# Side-chain swaps in a minibinder for ribosomal protein uL10

The starting design is a 64-residue, three-helix minibinder set against large ribosomal subunit protein uL10 from Bacillota. Every structure and binding effect described here is computed, not measured.

Target sequence: MAVTTQKQAIVAQMKENLSEAKGAVLVGYHGLTVAQVTDLRRKFLAEDVEYKVIKNTLTRIAVNELGIEGFAEHLEGPTALAISKTDAVAPARIIENFIKDTKTEAIDVKVGLVEGKLINADEVKALAKLPNREGMLSMLLSVLQAPIRNVAYAVKAVSEAKDETVA

Starting design: SVEEELRALRLFFMILVRIGREDPEYRRRVRRTFREYYRRLEREGDEEAERIMEILREMLRRLQ

Modelled complex:
């Protein structure tokens, strides 16, 4: 498998983007309408999230060189990557809200990255329901003032963001 | 399940840590809150509290 200068540049750019990311979400897509793609890209642009259709072969090289275990196995079929260098939650929130609002099955979450760690699709869904920076700090502080068994209160709040009721 | 709840809590704490790495004022508030929560959990002393304390120890190391 030959690597050209153009392919080397793509791999290098992907490595840079992933290493600088605060949050990223890998999605599979099929059958999004032009209107849906336009709307989704506008939402990403509004929050400075880069959404890009990716080449799985080159992306696999990039993640392997960065040592991100477990990511490459999800690089199958038509894929795109949403990356934020400023907000760990925004990629997940935008994608999950889009799926919820449009009821589409044309885009599905495969995995995410937070602080360089792989998170599964259920964790991405949970991440999407977290509030902004100030809300997150407020939610953390509420742990200190919650009724007895503060653990249950904090865990339940985050756990309710997971889709445990779908089954 | 308890395991799913702990994974969700860990994810929440990891996001707070990530923000704190880029914002020293935020980091200080998160670190102080983690330490205070740890002390409250120490007083509880049950198995669930110990599991959360383990997560907090990991998060505090990441904040240093």
């Amino acid at each position: 498998m030959a690597v050209t200068t153009q392919k080397q540049a793509i791999v290098a750019q992907m490595k840079e983007n992933l290493s600088e990311a605060k949050g990223a979400v890998l999605v599979g897509y099929h059958g999004l309408t032009v209107a849906q793609v336009t709307d989704l890209r506008r939402k990403f642009l509004a929050e400075d999230v880069e959404y890009k259709v990716i080449k799985n072969t080159l992306t696999r090289i990039a993640v392997n060189e960065l040592g991100i275990e477990g990511f490459a196995e999800h690089l199958e079929g038509p894929t795109a990557l949403a990356i934020s260098k400023t907000d760990a939650v925004a990629p997940a929130r935008i994608i999950e809200n889009f799926i919820k609002d449009t009821k589409t099955e044309a885009i599905d979450v495969k995995v995410g990255l937070v602080e360089g760690k792989l998170i599964n699709a259920d964790e991405v869904k949970a991440l999407a329901k977290l509030p902004n920076r100030e809300g997150m700090l407020s939610m953390l502080l509420s742990v200190l003032q919650a009724p007895i068994r503060n653990v249950a209160y904090a865990v339940k709040a985050v756990s309710e963001a997971k889709d445990e009721t779908v089954a | 399940s308890v395991e799913e709840e702990l994974r969700a809590l860990r994810l929440f704490f990891m996001i707070l840590v990530r923000i704190g790495r880029e914002d020293p004022e935020y980091r200080r508030r998160v670190r102080r809150t983690f330490r205070e929560y740890y002390r409250r959990l120490e007083r509880e002393g049950d198995e669930e509290a110990e599991r959360i304390m383990e997560i907090l120890r990991e998060m505090l190391r990441r904040l240093q």

Residues numbered above 64 belong to the target, and lower numbers to the binder unless stated otherwise. The binder's first helix lays F12, I15 and L16 on a hydrophobic surface that includes L127, L130, M136 and L140. Its second helix runs along L137, L141 and L144, and its third touches V151. Salt bridges link R21 to E115 and D23 to R133. Each mutant is compared with the parent sequence, the best design up to that point, and its swaps carry forward only if it ranks better.

1. What comes of swapping R to E at position 7, I to V at position 19, Y to F at position 26 and R to I at position 29? R7 touches E123, I19 touches R133, Y26 hydrogen-bonds to the R133 backbone, and both Y26 and R29 rest on L137. The mutant ranks worse. It has no reliable pose, so repulsion between E7 and E123 is only a guess at the cause.

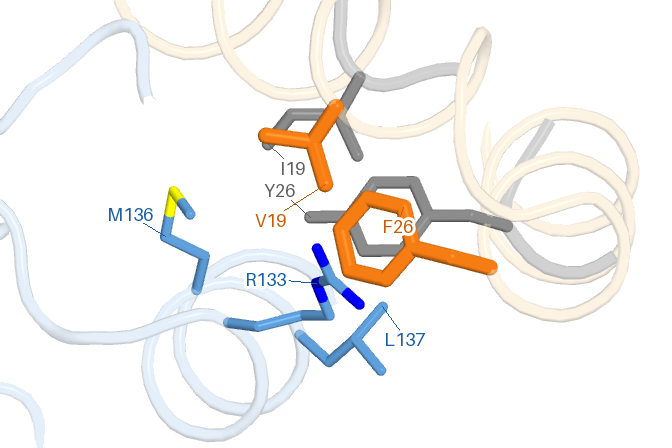
Y to F at position 26 and I to V at position 19, with old side chains gray, new ones orange, and target R133, M136 and L137 blue. Only one of the repeated predictions is pictured each time, with dashes for its possible hydrogen bonds; the description keeps to bonds found in a majority of the models.

2. How do I to A at position 15 and R to K at position 40 fare? I15 sits against V114, L127 and M136, while R40 grazes L144 and N150. Predicted affinity is far lower. The binder cannot be placed with confidence, but alanine may leave a hydrophobic hollow underfilled.

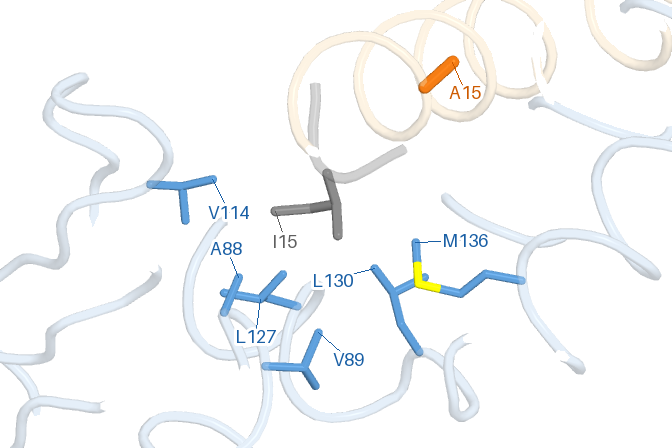
I to A at position 15, overlaid on the earlier pose, with target V114, L127 and M136.

3. What about E to Y at position 4 and D to W at position 46? E4 lies near the similarly charged E164, and the loop residue D46 has no lasting target contact. Predicted binding is reduced. With the pose uncertain, contacts offer no explanation.

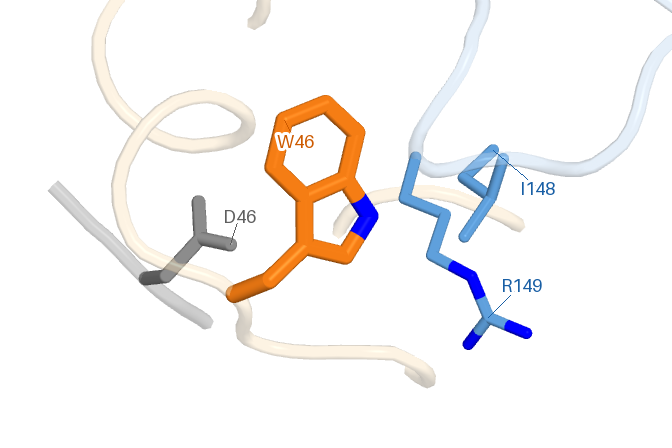
D to W at position 46, with target I148 and R149.

4. What follows from L to G at position 16 and T to L at position 33? L16 rests on M136 and L140, and T33 on L140, L141 and L144. The mutant is less likely to bind, by the model. No dependable pose emerges. Glycine removes a hydrophobic side chain and tends to loosen helices, which could mask whatever L33 does.

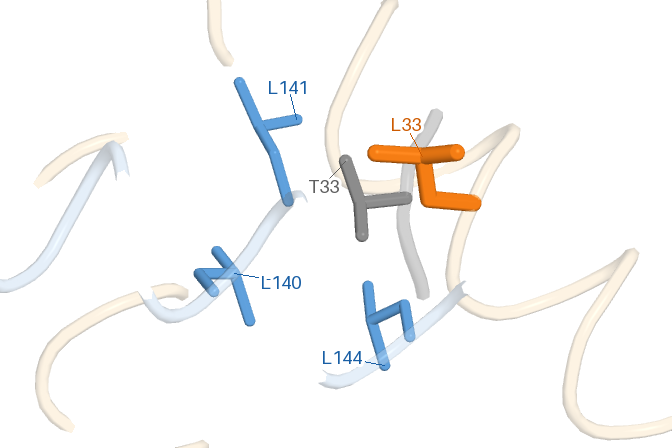
T to L at position 33, with target L140, L141 and L144.

5. How does the first helix respond to F to V at position 12 and L to P at position 16? Both original residues touch M136 and L140, and F12 also reaches L130 and M139. The pair is predicted to be strongly deleterious. The placement is unresolved, but valine plausibly covers less surface, and a mid-helix proline may distort the backbone.

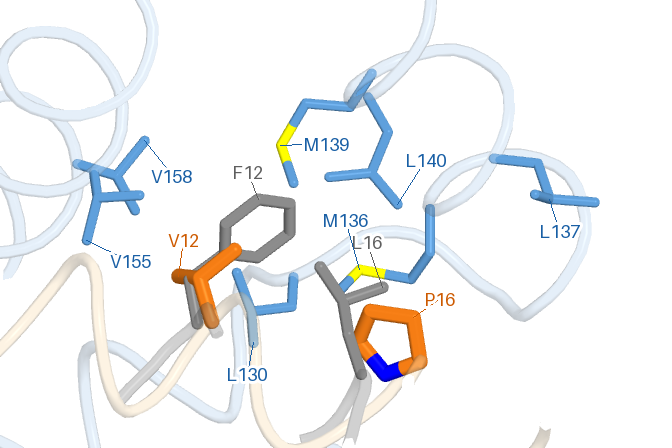
F to V at position 12 and L to P at position 16, with target L130, M136, M139 and L140.

6. Does E to W at position 36 matter? E36, on the second helix, makes no consistent contact with the target. Predicted affinity is lower. There is no trustworthy pose to show why.

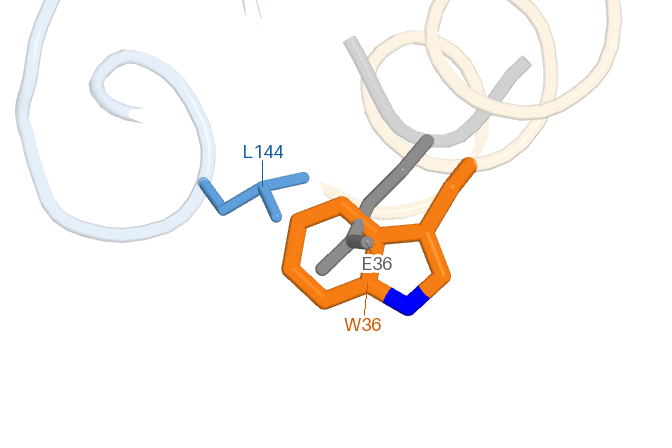
E to W at position 36, with target L144.

7. What happens with L to P at position 11 and R to S at position 18? On the first helix, L11 meets I119 and E123, and R18 meets E115. The mutant ranks better and becomes the parent sequence. P11 touches E123 and L127, and S18 hydrogen-bonds to E115. Nearby, R10 gains a salt bridge to E123 and a hydrogen bond to the L118 backbone, while M14 reaches I119. Smaller side chains may let the helix settle closer, though neither swap is isolated.

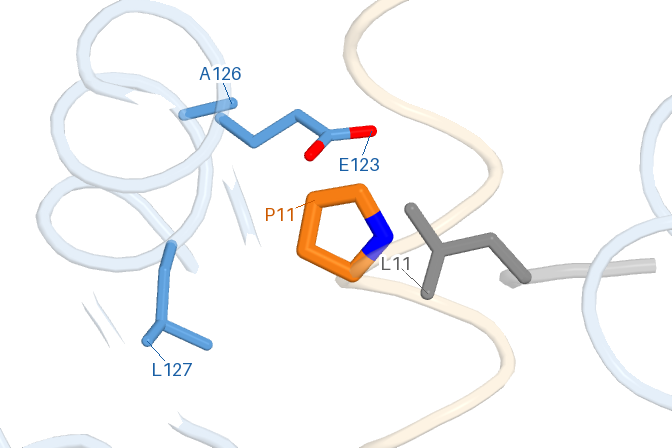
L to P at position 11, with the old binder overlaid on the new pose beside target E123, A126 and L127.

8. What does M to V at position 14 do? M14 lies across V114, K117 and I119. Predicted binding is reduced. The new pose is uncertain, but short, branched valine probably cannot span the surface that flexible methionine covers.

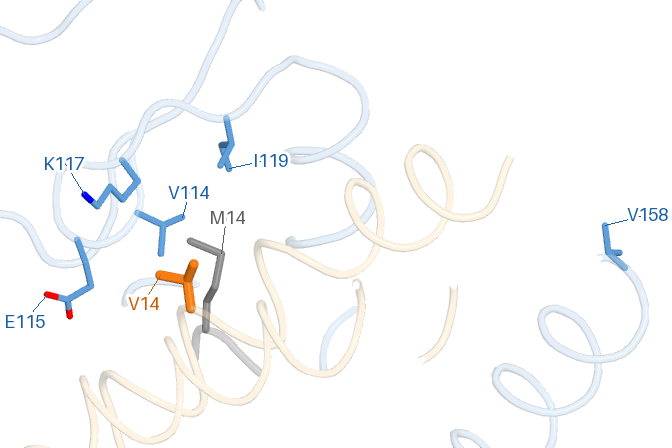
M to V at position 14, with target V114, K117 and I119.

9. Where do A to K at position 8 and T to I at position 33 lead? A8 only brushes A126, and T33 contacts L140 and L141. Predicted affinity is higher, so both swaps stay. K8 now rests against A126, and I33 keeps the same two leucines. Lysine's reach may help, as may replacing a polar hydroxyl beside those nonpolar side chains.

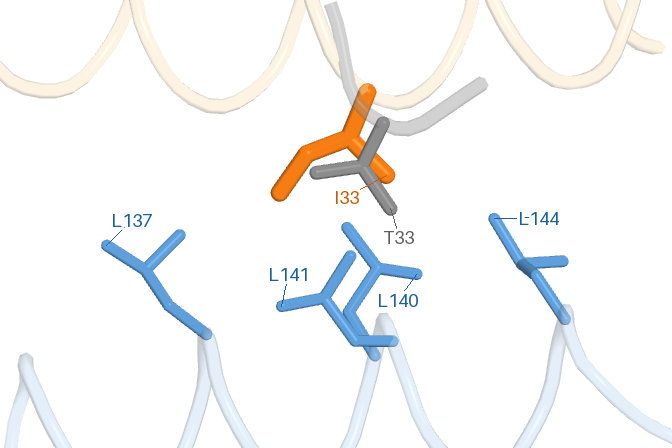
T to I at position 33, with target L140, L141 and L144.

10. What is the effect of L to F at position 16 and Y to F at position 37? L16 contacts M136 and L140, and Y37 contacts L144 and V151. This mutant ranks worse. F16 keeps both partners, while F37 keeps only L144, and L6 and R40 gain contacts elsewhere. A rigid ring may fit position 16 less well, but the contacts do not settle the cause.

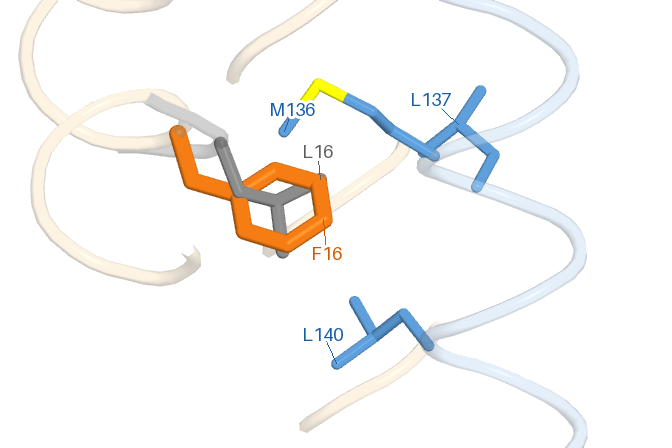
L to F at position 16, with target M136, L137 and L140.

11. How about V to R at position 2, E to A at position 4, Y to F at position 26 and R to K at position 40? V2 and E4 have no stable target partners, while Y26 and R40 hydrogen-bond to the backbones of R133 and L144, respectively. Predicted binding is improved, and all four carry forward. Both hydrogen bonds disappear and R2 nears the positive R149, but F26 adds M136 to its contacts with R133 and L137. R7 also forms a salt bridge with E123, and E22 no longer sits close to the negative E115. Those gains may outweigh the costs.

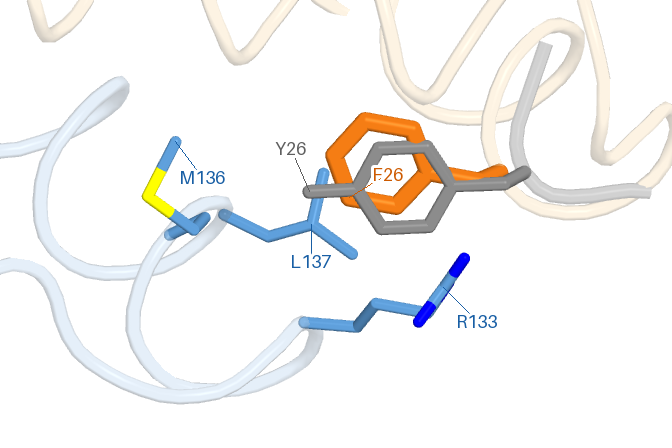
Y to F at position 26, with target R133, M136 and L137.

12. What changes with P to A at position 11? P11 touches E123 and L127. The swap is predicted to be beneficial and joins the parent sequence. A11 keeps L127 as the pose shifts: E5 reaches A152, R7 leans on E123 and I15 meets A88, while R10 loses its bonds to L118 and E123. Alanine likely keeps the position compact while supporting a more regular helix.

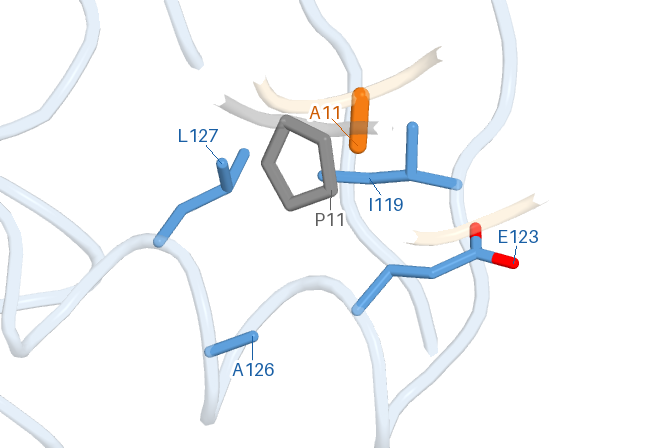
P to A at position 11, with target E123, A126 and L127.

13. What results from R to P at position 2 and F to A at position 13? R2 skims R149, and F13 lies on L140. The mutant is far less likely to bind, by the model. Neither new residue holds a target contact, and S18 loses its hydrogen bond to E115, although R62 gains a salt bridge there. Losing the ring against L140 is a plausible cause, but proline may contribute.

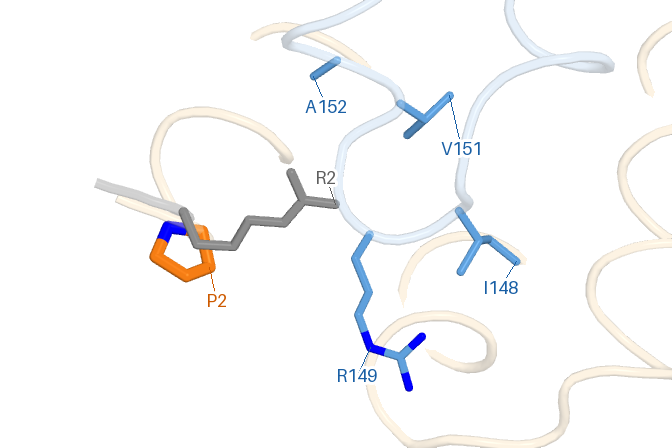
R to P at position 2, with target I148, R149 and A152.

14. How do A to Y at position 11 and F to W at position 26 compare? A11 touches L127, and F26 touches R133 and L137. Predicted affinity is much lower. Y11 meets I119 and E123 and hydrogen-bonds to the L118 backbone, while W26 keeps the same partners. However, K8 leaves A126, and R29 loses a salt bridge to E134. Extra bulk at either site may unsettle its neighbours.

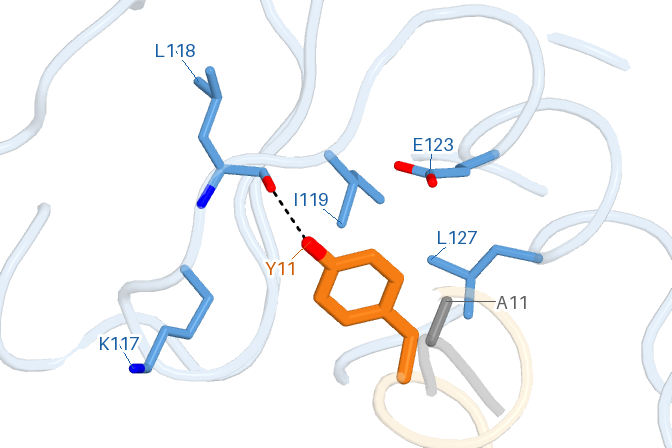
A to Y at position 11, with target L118, I119, E123 and L127.

15. What if the swaps are R to L at position 2 and F to H at position 13? Again, R2 scarcely reaches R149, and F13 covers L140. Predicted binding is sharply reduced. Neither replacement keeps a steady contact, and the pose shifts, trading contacts at E5, I15 and V30 for others. Both mutants lacking F13 fare badly, suggesting that L140 favors a large nonpolar partner, though both also lose R2.

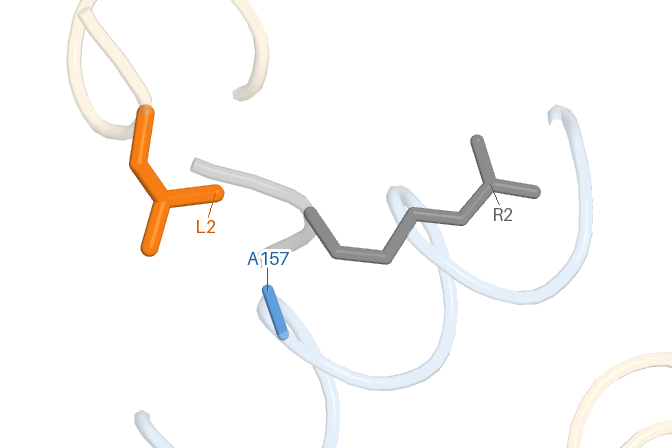
R to L at position 2, with the old binder overlaid on the new pose and target A157 drawn.

16. What do R to E at position 7 and K to P at position 8 bring? R7 forms a salt bridge with E123, and K8 contacts A126 and V155. The mutant ranks far worse. Both new residues make only glancing contact. Reversing the charge beside E123 probably hurts, and proline may disturb the helix as well as removing lysine's reach.

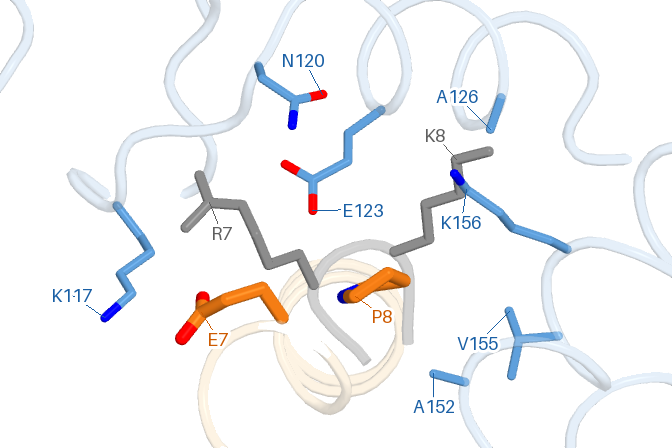
R to E at position 7 and K to P at position 8, with target E123, A126 and V155.

17. How does the design take I to V at position 15 and Y to L at position 37? I15 sits among A88, V89, V114, L127, L130 and M136, while Y37 meets V143 and L144. The mutant is more likely to bind, by the model, and becomes the parent sequence. V15 gives up A88 and V114, and L37 retains L144. Elsewhere, E5 moves from A152 to Y153, L6 gains A152 and F12 gains V155. Trimming these side chains while keeping them hydrophobic may improve the overall seating.

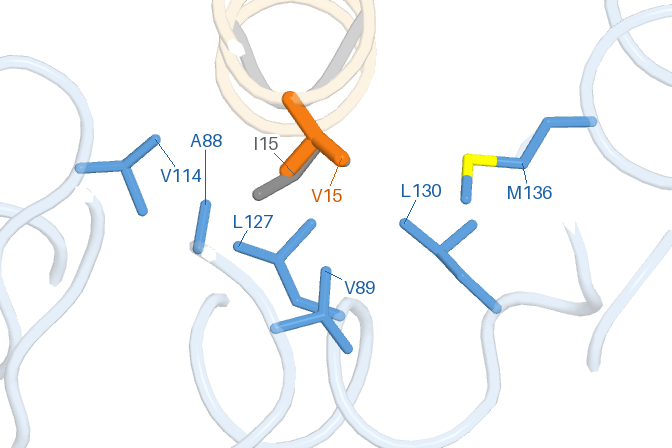
I to V at position 15, with target V89, L127, L130 and M136.

18. What does V to M at position 15 yield? V15 nestles against V89, L127, L130 and M136. The swap is predicted to be highly deleterious. M15 adds A88 and V114 but loses M136, and contacts along the first helix rearrange. The hollow seems to prefer a compact, branched side chain to a longer, flexible one.

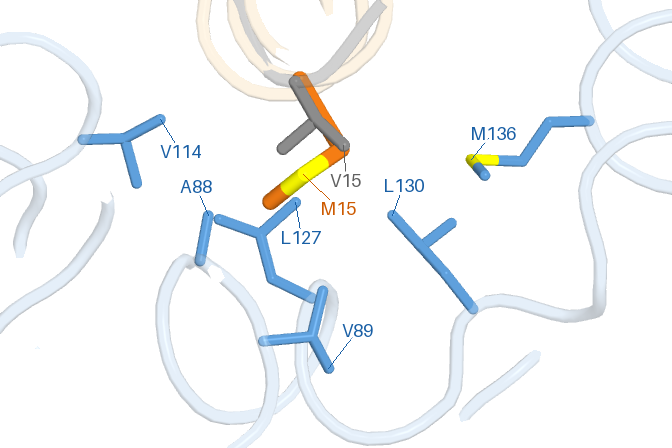
V to M at position 15, with target A88, V89, V114, L127, L130 and M136.

The best design overall is mutant 17, which ranks far better than the start and has a confidently predicted interface. It carries R2, A4, K8, A11, V15, S18, F26, I33, L37 and K40.

Final design: SREAELRKLRAFFMVLVSIGREDPEFRRRVRRIFRELYRKLEREGDEEAERIMEILREMLRRLQ

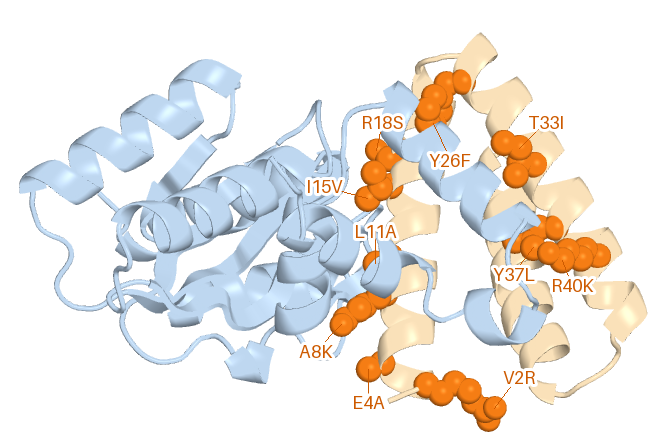
The whole final complex, with the target pale blue, the binder pale orange and side chains that differ from the start as orange spheres.

For this target, the predictions favor a hydrophobic face with carefully sized side chains. On the first helix, F12, F13, V15 and L16 cover the surface around L127, L130, M136 and L140, while M14 reaches V114 and K117. Single swaps give the clearest preferences: alanine over proline at position 11, methionine over valine at 14, and valine over methionine at 15. On the second helix, nonpolar F26, I33 and L37 follow the target's leucines from L137 to L144, though each arrives alongside other swaps.

Around that face, the predictions favor complementary charges: R7 with E123, R21 with E115, E22 with the target's K22, D23 with R133, and R29 with E134. Combined swaps argue, less directly, against an acid at position 7, proline at 8 or 16, glycine at 16, alanine at 15, bulkier rings at 11, 16 or 26, and giving up phenylalanine at 12 or 13. Predicted binding appears to depend more on how well the helices sit as a whole than on how much any one side chain touches.